A binder for this site on a bacterial BrnT family toxin faced a mixed chemical problem: covering aromatic and aliphatic side chains on β-strands while accommodating loops that carry both nonpolar and charged groups. A nanobody (VHH) was edited against this surface, and each candidate was compared with the parent sequence, meaning the best design up to that point. All structures and effects on binding were computed from models of the interface, not measured.

Target sequence: MIIDYDPNKSARNEQERGLPFTAAECFDWDGAVFSEDTRNDYPERRFIGLGKIGERVHVVCFTPITDGIRVISLRKANAREVRSYENATHE

Starting nanobody: QLQLVESGGGLVQAGGSMRLSCAASRNFFFLVMGWHRQAPGKQRELVAKIFLTNTDYADSVKGRFTISRDNTKNTVYLQMNSLKVEDTAVYYCAAYSMRTDTLYWGQGTQVTVSS

Here is the predicted structure of the unmutated complex.
């Protein structure tokens, strides 16, 4: 899978959050909960993934590209988002 | 493990329309879903694929076929319009994980277009 991103955004996110966008390679894509972000009229379709990197729930914002995705943002989930993830994956 | 079950095939006259359905046994949100077909004596070929909202079509079906998905039903559709005799084939639903490089196939459904 191709994971593309703006390298300047990734470097900033690493400096500020400890999360380079390459960390999306370790995101649990198969176990994640997804939605389309329709809150704004974006020029490109955006999707939000709520899933684990290691033991922590994270939020990835991304858009589809040929043979992969482009990561727009990556952060740790807040308490409400963690609860939403746990409820949705309660199997 | 992912199971795919096609339905909707059958006999149709040239110029007619038909919709194929593919039900998946689990969520396929982050999978590349697609339709392939194999005509008698030919190799299996990609017809259409969809990943999230991005679609791609074989040149031979552009403007006539439409792939779509309903995530709430775990179902992918192929709407086939303006059918031609050369569209006659077994149509297979496929799911591809770009993450694991794993490809899953359905059993196939026959589409026969008569003149």
């Amino acid at each position: 899978m191709i994971i593309d991103y703006d390298p300047n955004k990734s470097a900033r996110n690493e400096q500020e959050r400890g999360l380079p966008f390459t960390a999306a390679e370790c995101f649990d894509w198969d176990g994640a909960v997804f939605s389309e972000d329709t809150r704004n009229d974006y020029p490109e379709r955006r999707f939000i993934g709520l899933g684990k990197i290691g033991e922590r729930v994270h939020v990835v914002c991304f858009t589809p590209i040929t043979d992969g995705i482009r990561v727009i943002s990556l952060r740790k989930a807040n308490a409400r988002e963690v609860r939403s993830y746990e409820n949705a994956t309660h199997e | 493990q992912l199971q795919l079950v096609e339905s909707g095939g059958g006999l149709v006259q040239a110029g007619g329309s038909m919709r194929l359905s593919c039900a998946a046994s689990r969520n396929f949100f982050f999978l590349v879903m697609g339709w392939h077909r194999q005509a008698p004596g030919k190799q299996r070929e990609l017809v259409a694929k969809i990943f999230l909202t991005n679609t791609d079509y074989a040149d031979s079906v552009k403007g006539r076929f439409t792939i779509s998905r309903d995530n709430t039903k775990n179902t992918v559709y192929l709407q086939m319009n303006s059918l031609k005799v050369e569209d006659t084939a077994v149509y297979y639903c496929a799911a591809y994980s770009m993450r694991t490089d794993t490809l899953y196939w359905g059993q196939g459904t026959q589409v026969t277009v008569s003149s």

Numbering ran sequentially along each chain, not by an antibody scheme. In the starting model, the nanobody engaged the toxin through Phe29 and Phe30 in CDR1, Phe51, Leu52, Thr53 and Asn54 in CDR2, and Met98 and Arg99 in CDR3.

The first candidate, Phe51Ile/Leu103Glu, was predicted to diminish binding. Phe51 had rested against target Pro64 and Ile69, whereas Ile51 made no stable contact, nor did either residue at position 103. The nanobody shifted, bringing its Asn27 to target Asp30, Ala32 and Phe34 while CDR2 lost packing against target Phe47 and Phe62. Removal of the ring was the likelier cause, although the edits were not separated here.

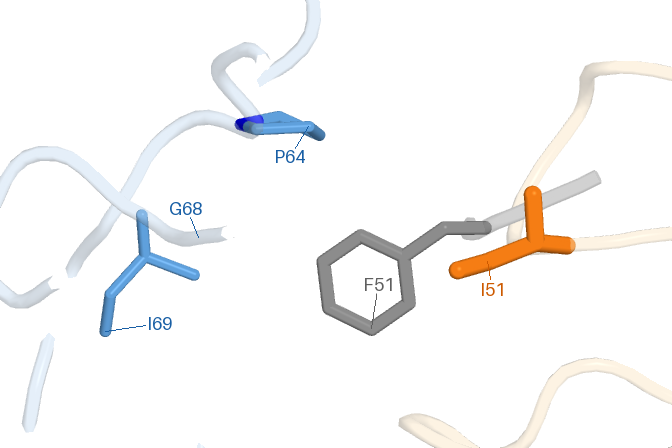
Phe51Ile near target Pro64, Gly68 and Ile69, with the old side chain gray, the new one orange and target residues blue. Each close-up shows one of several predicted models, with close polar atoms joined by dashes; some don't hold up in repeat predictions, and the text doesn't count them.

Phe30Tyr/Leu52Tyr was predicted to diminish binding greatly. Phe30 had sat among target Met1, Trp29, Phe34, Phe62 and Ile69, and Leu52 against target Phe47, Phe62 and Pro64. The candidate could not be placed reliably. Added bulk and hydroxyl groups may have suited these nonpolar surroundings poorly.

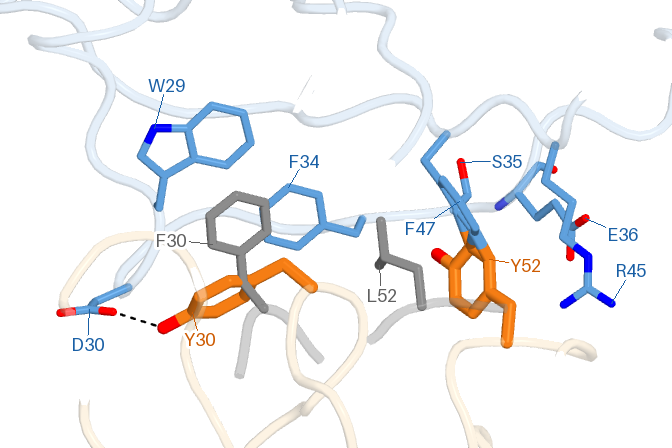
Phe30Tyr/Leu52Tyr with target residues including Trp29, Asp30, Phe34 and Phe47.

Asn54Leu was predicted to boost binding and was carried forward. Asparagine had touched only Pro64 of the target, while leucine also reached Ile65. Exchanging an amide for a similarly sized hydrocarbon probably extended the nonpolar contact along this strand.

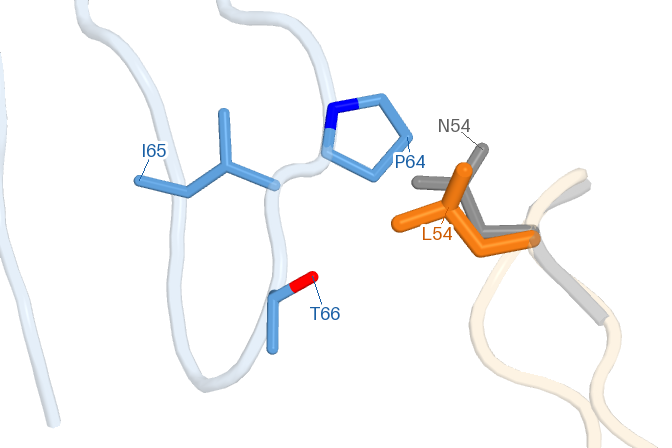
Asn54Leu beside target Pro64, Ile65 and Thr66.

On its own, Phe30Tyr sharply diminished predicted binding. Tyrosine kept target Trp29 and hydrogen-bonded to Asp30, but gave up Met1, Phe34, Phe62 and Ile69. Burying a hydroxyl without a partner is costly, and the ring apparently found one at the expense of its hydrophobic packing.

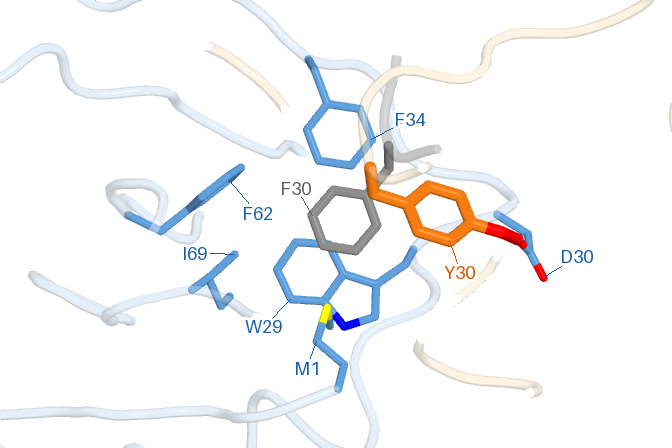
Phe30Tyr among target Met1, Trp29, Asp30, Phe34, Phe62 and Ile69.

In CDR3, Arg99Leu was expected to diminish binding severely. Arginine had lain against target Trp29 and formed a salt bridge with Asp30, and with leucine no dependable complex emerged. Leucine offers neither the charge nor the reach of arginine, both of which plausibly mattered at this loop.

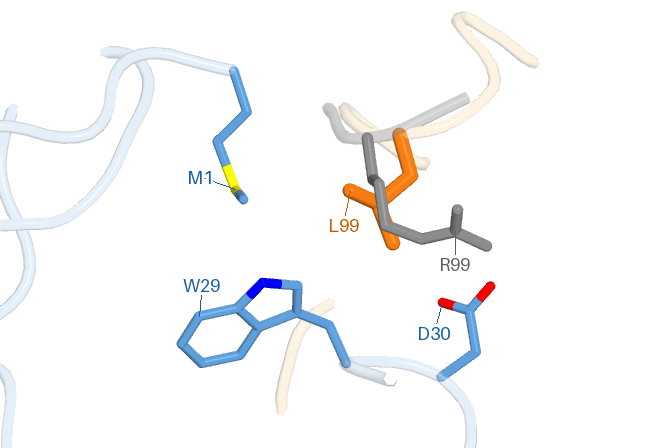
Arg99Leu, overlaid on the parent pose, with target Met1, Trp29 and Asp30.

Predicted binding was diminished by Leu54Thr. The shorter, more polar threonine lost the contacts with target Pro64 and Ile65. Binder Phe51 also parted from target Ile69, and binder Met98 from target Gly68. A new hydrogen bond from binder Thr53 to target Arg45 evidently did not compensate.

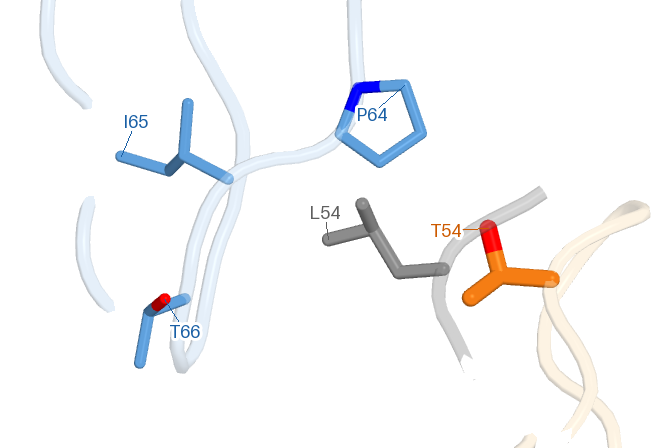
Leu54Thr beside target Pro64, Ile65 and Thr66.

The CDR1 edit Phe29Leu was predicted to diminish binding. Phenylalanine had spanned target Phe34 and Phe47, but leucine reached only Phe34, suggesting that a broad ring was needed to bridge these aromatic side chains.

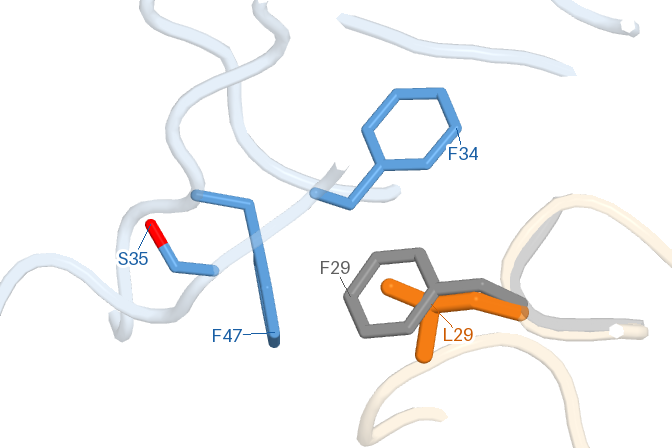
Phe29Leu with target Phe34, Ser35 and Phe47.

Phe51Ile, now made alone, greatly diminished computed binding. Phenylalanine had covered target Pro64 and Ile69, and the isoleucine candidate had no well-defined binding mode. The loss of this ring was therefore damaging in the model without any edit at position 103.

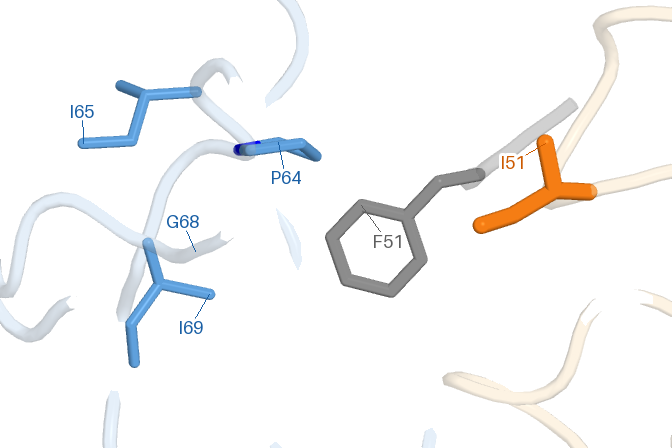
Phe51Ile near target Pro64, Ile65, Gly68 and Ile69.

The pair Phe51Ile/Leu54Ile was predicted to diminish binding by a wide margin. The parent residues had together contacted target Pro64, Ile65 and Ile69, but their replacements could not be located with confidence. Since Phe51Ile alone had behaved similarly, the result said little about Ile54.

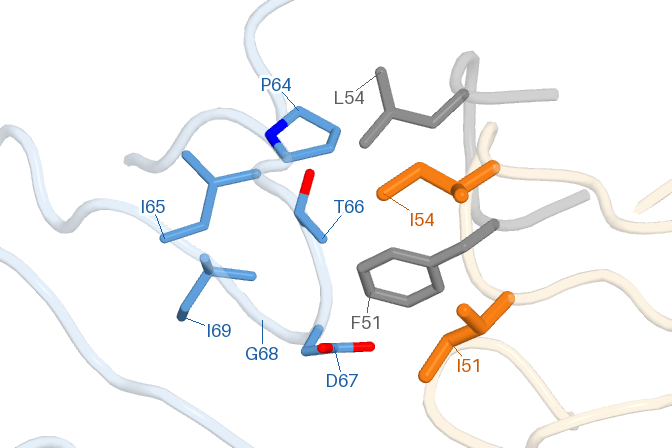
Phe51Ile/Leu54Ile along the target segment from Pro64 to Ile69.

With Phe51Leu, modelled binding was strongly diminished. No reliable arrangement replaced the packing on target Pro64 and Ile69. Leucine lacks the β-branch of isoleucine, so their shared shortcoming was probably the absence of a large, flat ring.

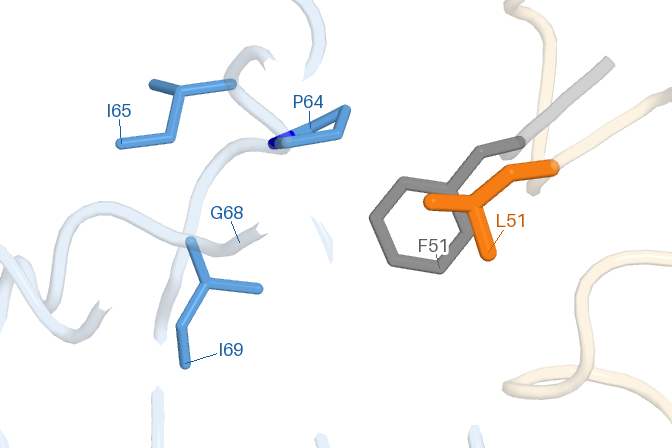
Phe51Leu near target Pro64, Ile65, Gly68 and Ile69.

Phe30Ile was predicted to boost binding and entered the parent sequence. Isoleucine retained target Trp29 and Phe62 while relinquishing Met1, Phe34 and Ile69, so the contacts did not explain the gain. The result did indicate that a nonpolar side chain could serve here without being aromatic.

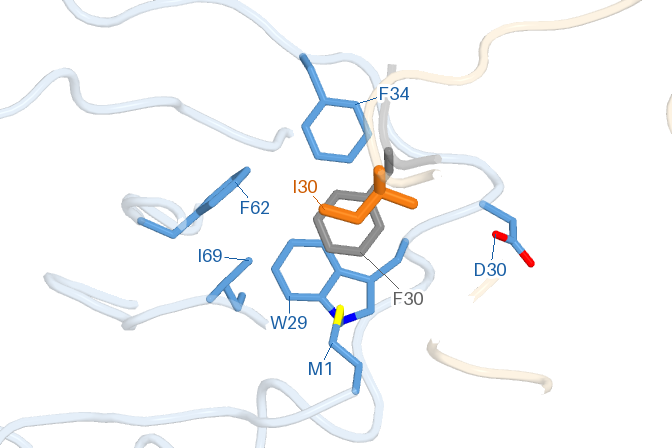
Phe30Ile among target Met1, Trp29, Asp30, Phe34, Phe62 and Ile69.

Phe51Trp boosted predicted binding and was retained. In this parent sequence, phenylalanine had touched target Pro64, Gly68 and Ile69. Tryptophan instead lay against Met1 and Gly68 and hydrogen-bonded to the backbone of Ile65 and Gly68. Target Phe62 exchanged binder Ile30 for Phe29, and binder Leu52 lost target Phe47. The indole probably helped by combining a broad aromatic face with an NH donor.

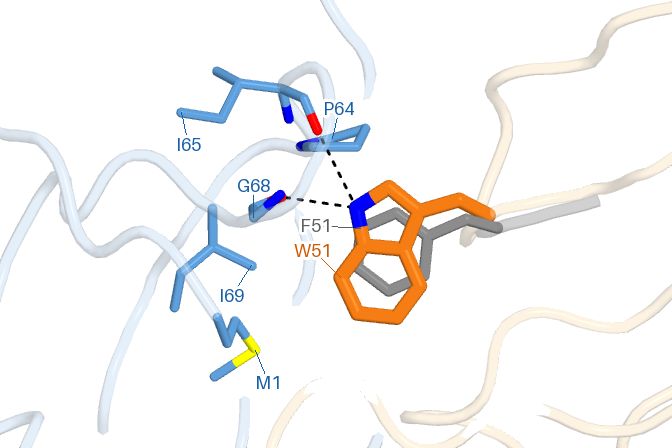
Phe51Trp with target Met1, Pro64, Ile65, Gly68 and Ile69.

The candidate Phe29Pro/Leu52His was expected to diminish binding greatly. Phe29 had contacted target Phe34, Phe47 and Phe62, and Leu52 target Phe62 and Pro64, but the edited complex was too uncertain to interpret. Proline removes the aromatic ring and constrains the backbone, while histidine adds polarity, and either could have been responsible.

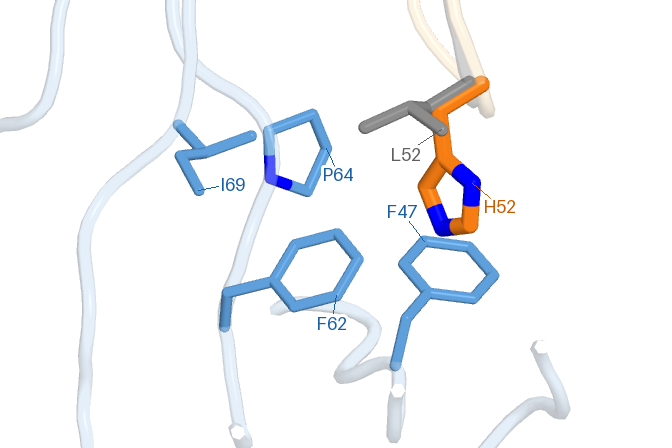
Leu52His, overlaid on the parent pose, with target Phe47, Phe62, Pro64 and Ile69.

Trp51Gln was predicted to diminish binding steeply. Glutamine hydrogen-bonded to the target backbone at Ile65, Asp67 and Gly68, yet lost the packing on Met1 and Gly68. Backbone hydrogen bonds thus seemed insufficient without an aromatic surface, in keeping with the isoleucine and leucine results at this position.

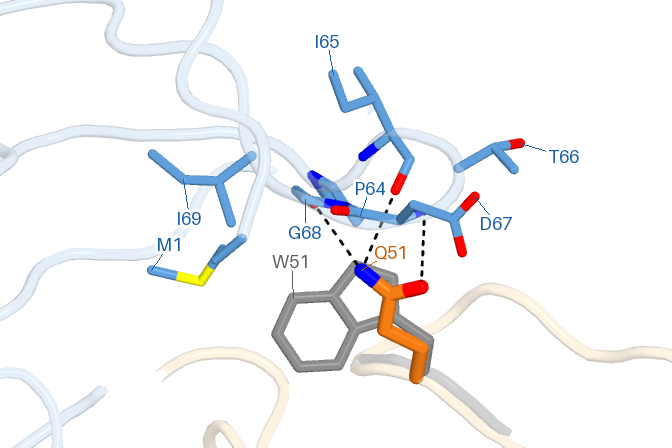
Trp51Gln with target Met1 and the segment from Pro64 to Ile69.

Leu52Phe left predicted binding essentially unchanged, and leucine was kept. The ring added target Phe47 to the existing contacts with Phe62 and Pro64, but binder Phe29 lost Phe47 and Phe62. The two binder positions appeared to compete for the same surface.

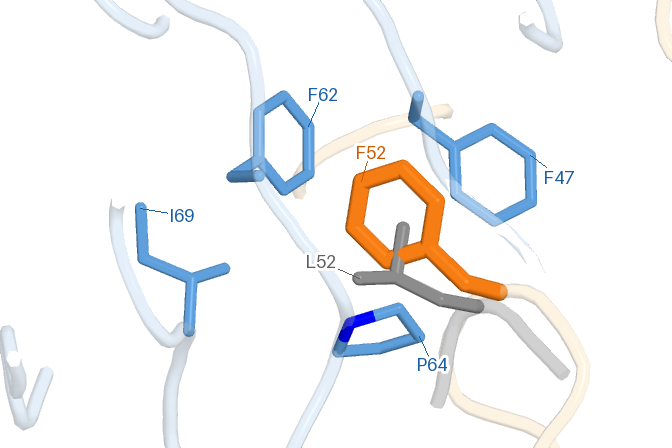
Leu52Phe with target Phe47, Phe62, Pro64 and Ile69.

Computed binding was greatly diminished by Phe29Tyr. Tyrosine held on to target Phe34 but lost Phe47 and Phe62, although binder Leu52 regained Phe47. As at position 30, a hydroxyl was probably hard to accommodate among the target's aromatic rings.

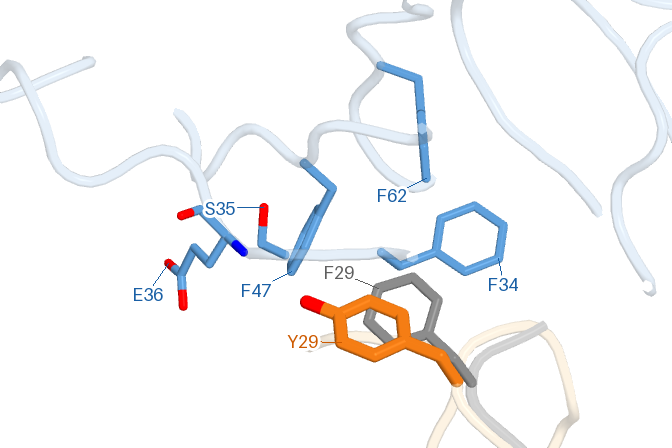
Phe29Tyr with target Phe34, Ser35, Glu36, Phe47 and Phe62.

Together, Ile30Met/Leu54Ile were predicted to boost binding, and both edits were adopted. Ile30 had contacted target Trp29 and Phe34 in this parent sequence, and methionine added Met1 and Phe62. Ile54 preserved the contacts with target Pro64 and Ile65. The long, flexible methionine may have fitted the hydrophobic cluster better, but neither edit was tested alone, so the gain belonged to the pair.

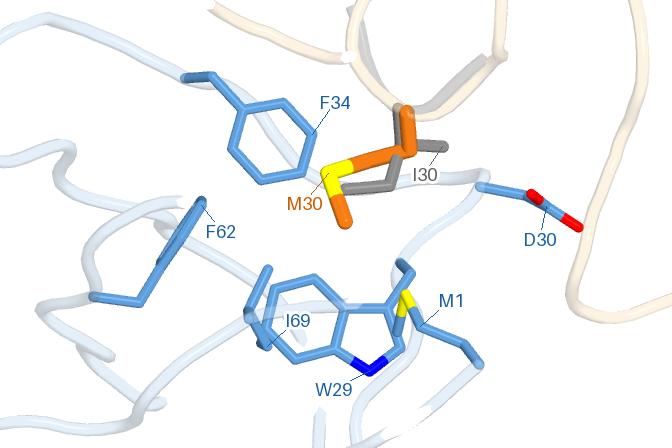
Ile30Met among target Met1, Trp29, Asp30, Phe34, Phe62 and Ile69.

Met30Leu/Thr53Ala was predicted to diminish binding. Leucine kept target Trp29 and Phe34 but fell short of Met1 and Phe62. Alanine, like threonine, touched target Arg45 and Phe47, and binder Leu52 regained Phe47. Shorter reach at position 30 was a plausible cause, although a contribution from Thr53Ala could not be excluded.

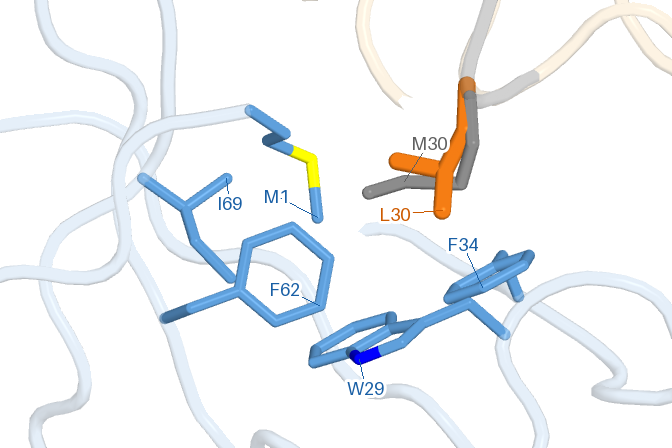
Met30Leu among target Met1, Trp29, Phe34, Phe62 and Ile69.

The best design overall carried Phe30Met/Phe51Trp/Asn54Ile relative to the start. Its interface was modelled with confidence, and it was predicted to bind far better than the starting nanobody.

Final sequence: QLQLVESGGGLVQAGGSMRLSCAASRNFFMLVMGWHRQAPGKQRELVAKIWLTITDYADSVKGRFTISRDNTKNTVYLQMNSLKVEDTAVYYCAAYSMRTDTLYWGQGTQVTVSS

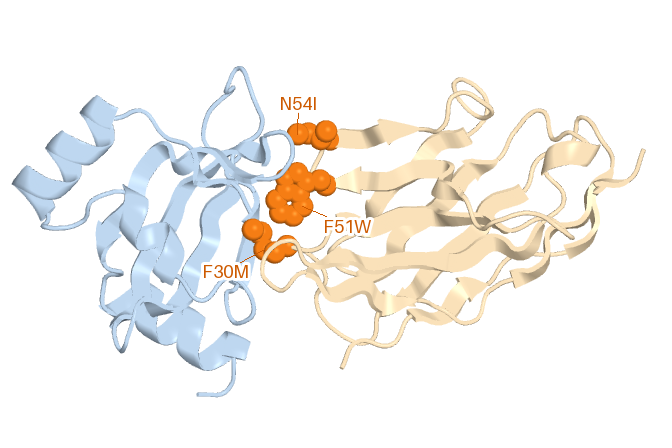
The final complex, with the target pale blue, the binder pale orange and the side chains that differ from the start as orange spheres.

Overall, the predictions favored a largely nonpolar binding surface with selected polar contacts. In CDR1, this meant phenylalanine at position 29, across target Phe34, Phe47 and Phe62, and a hydrophobic residue at position 30, where methionine reached target Met1, Trp29, Phe34 and Phe62. In CDR2, they favored a large aromatic residue at position 51, preferably tryptophan with its bonds to the target backbone at Ile65 and Gly68. Leucine or phenylalanine served at position 52, and leucine or isoleucine at position 54, against target Pro64 and Ile65. In CDR3, they favored keeping Arg99 paired with target Asp30. Binder Thr53 and Met98 also lay in the interface, but their preferences were not established. The predictions disfavored tyrosine at position 29 or 30, loss of the aromatic ring at 29 or 51, small polar residues at 54 and leucine at 99, and they did not reward hydrogen bonds gained in place of nonpolar packing.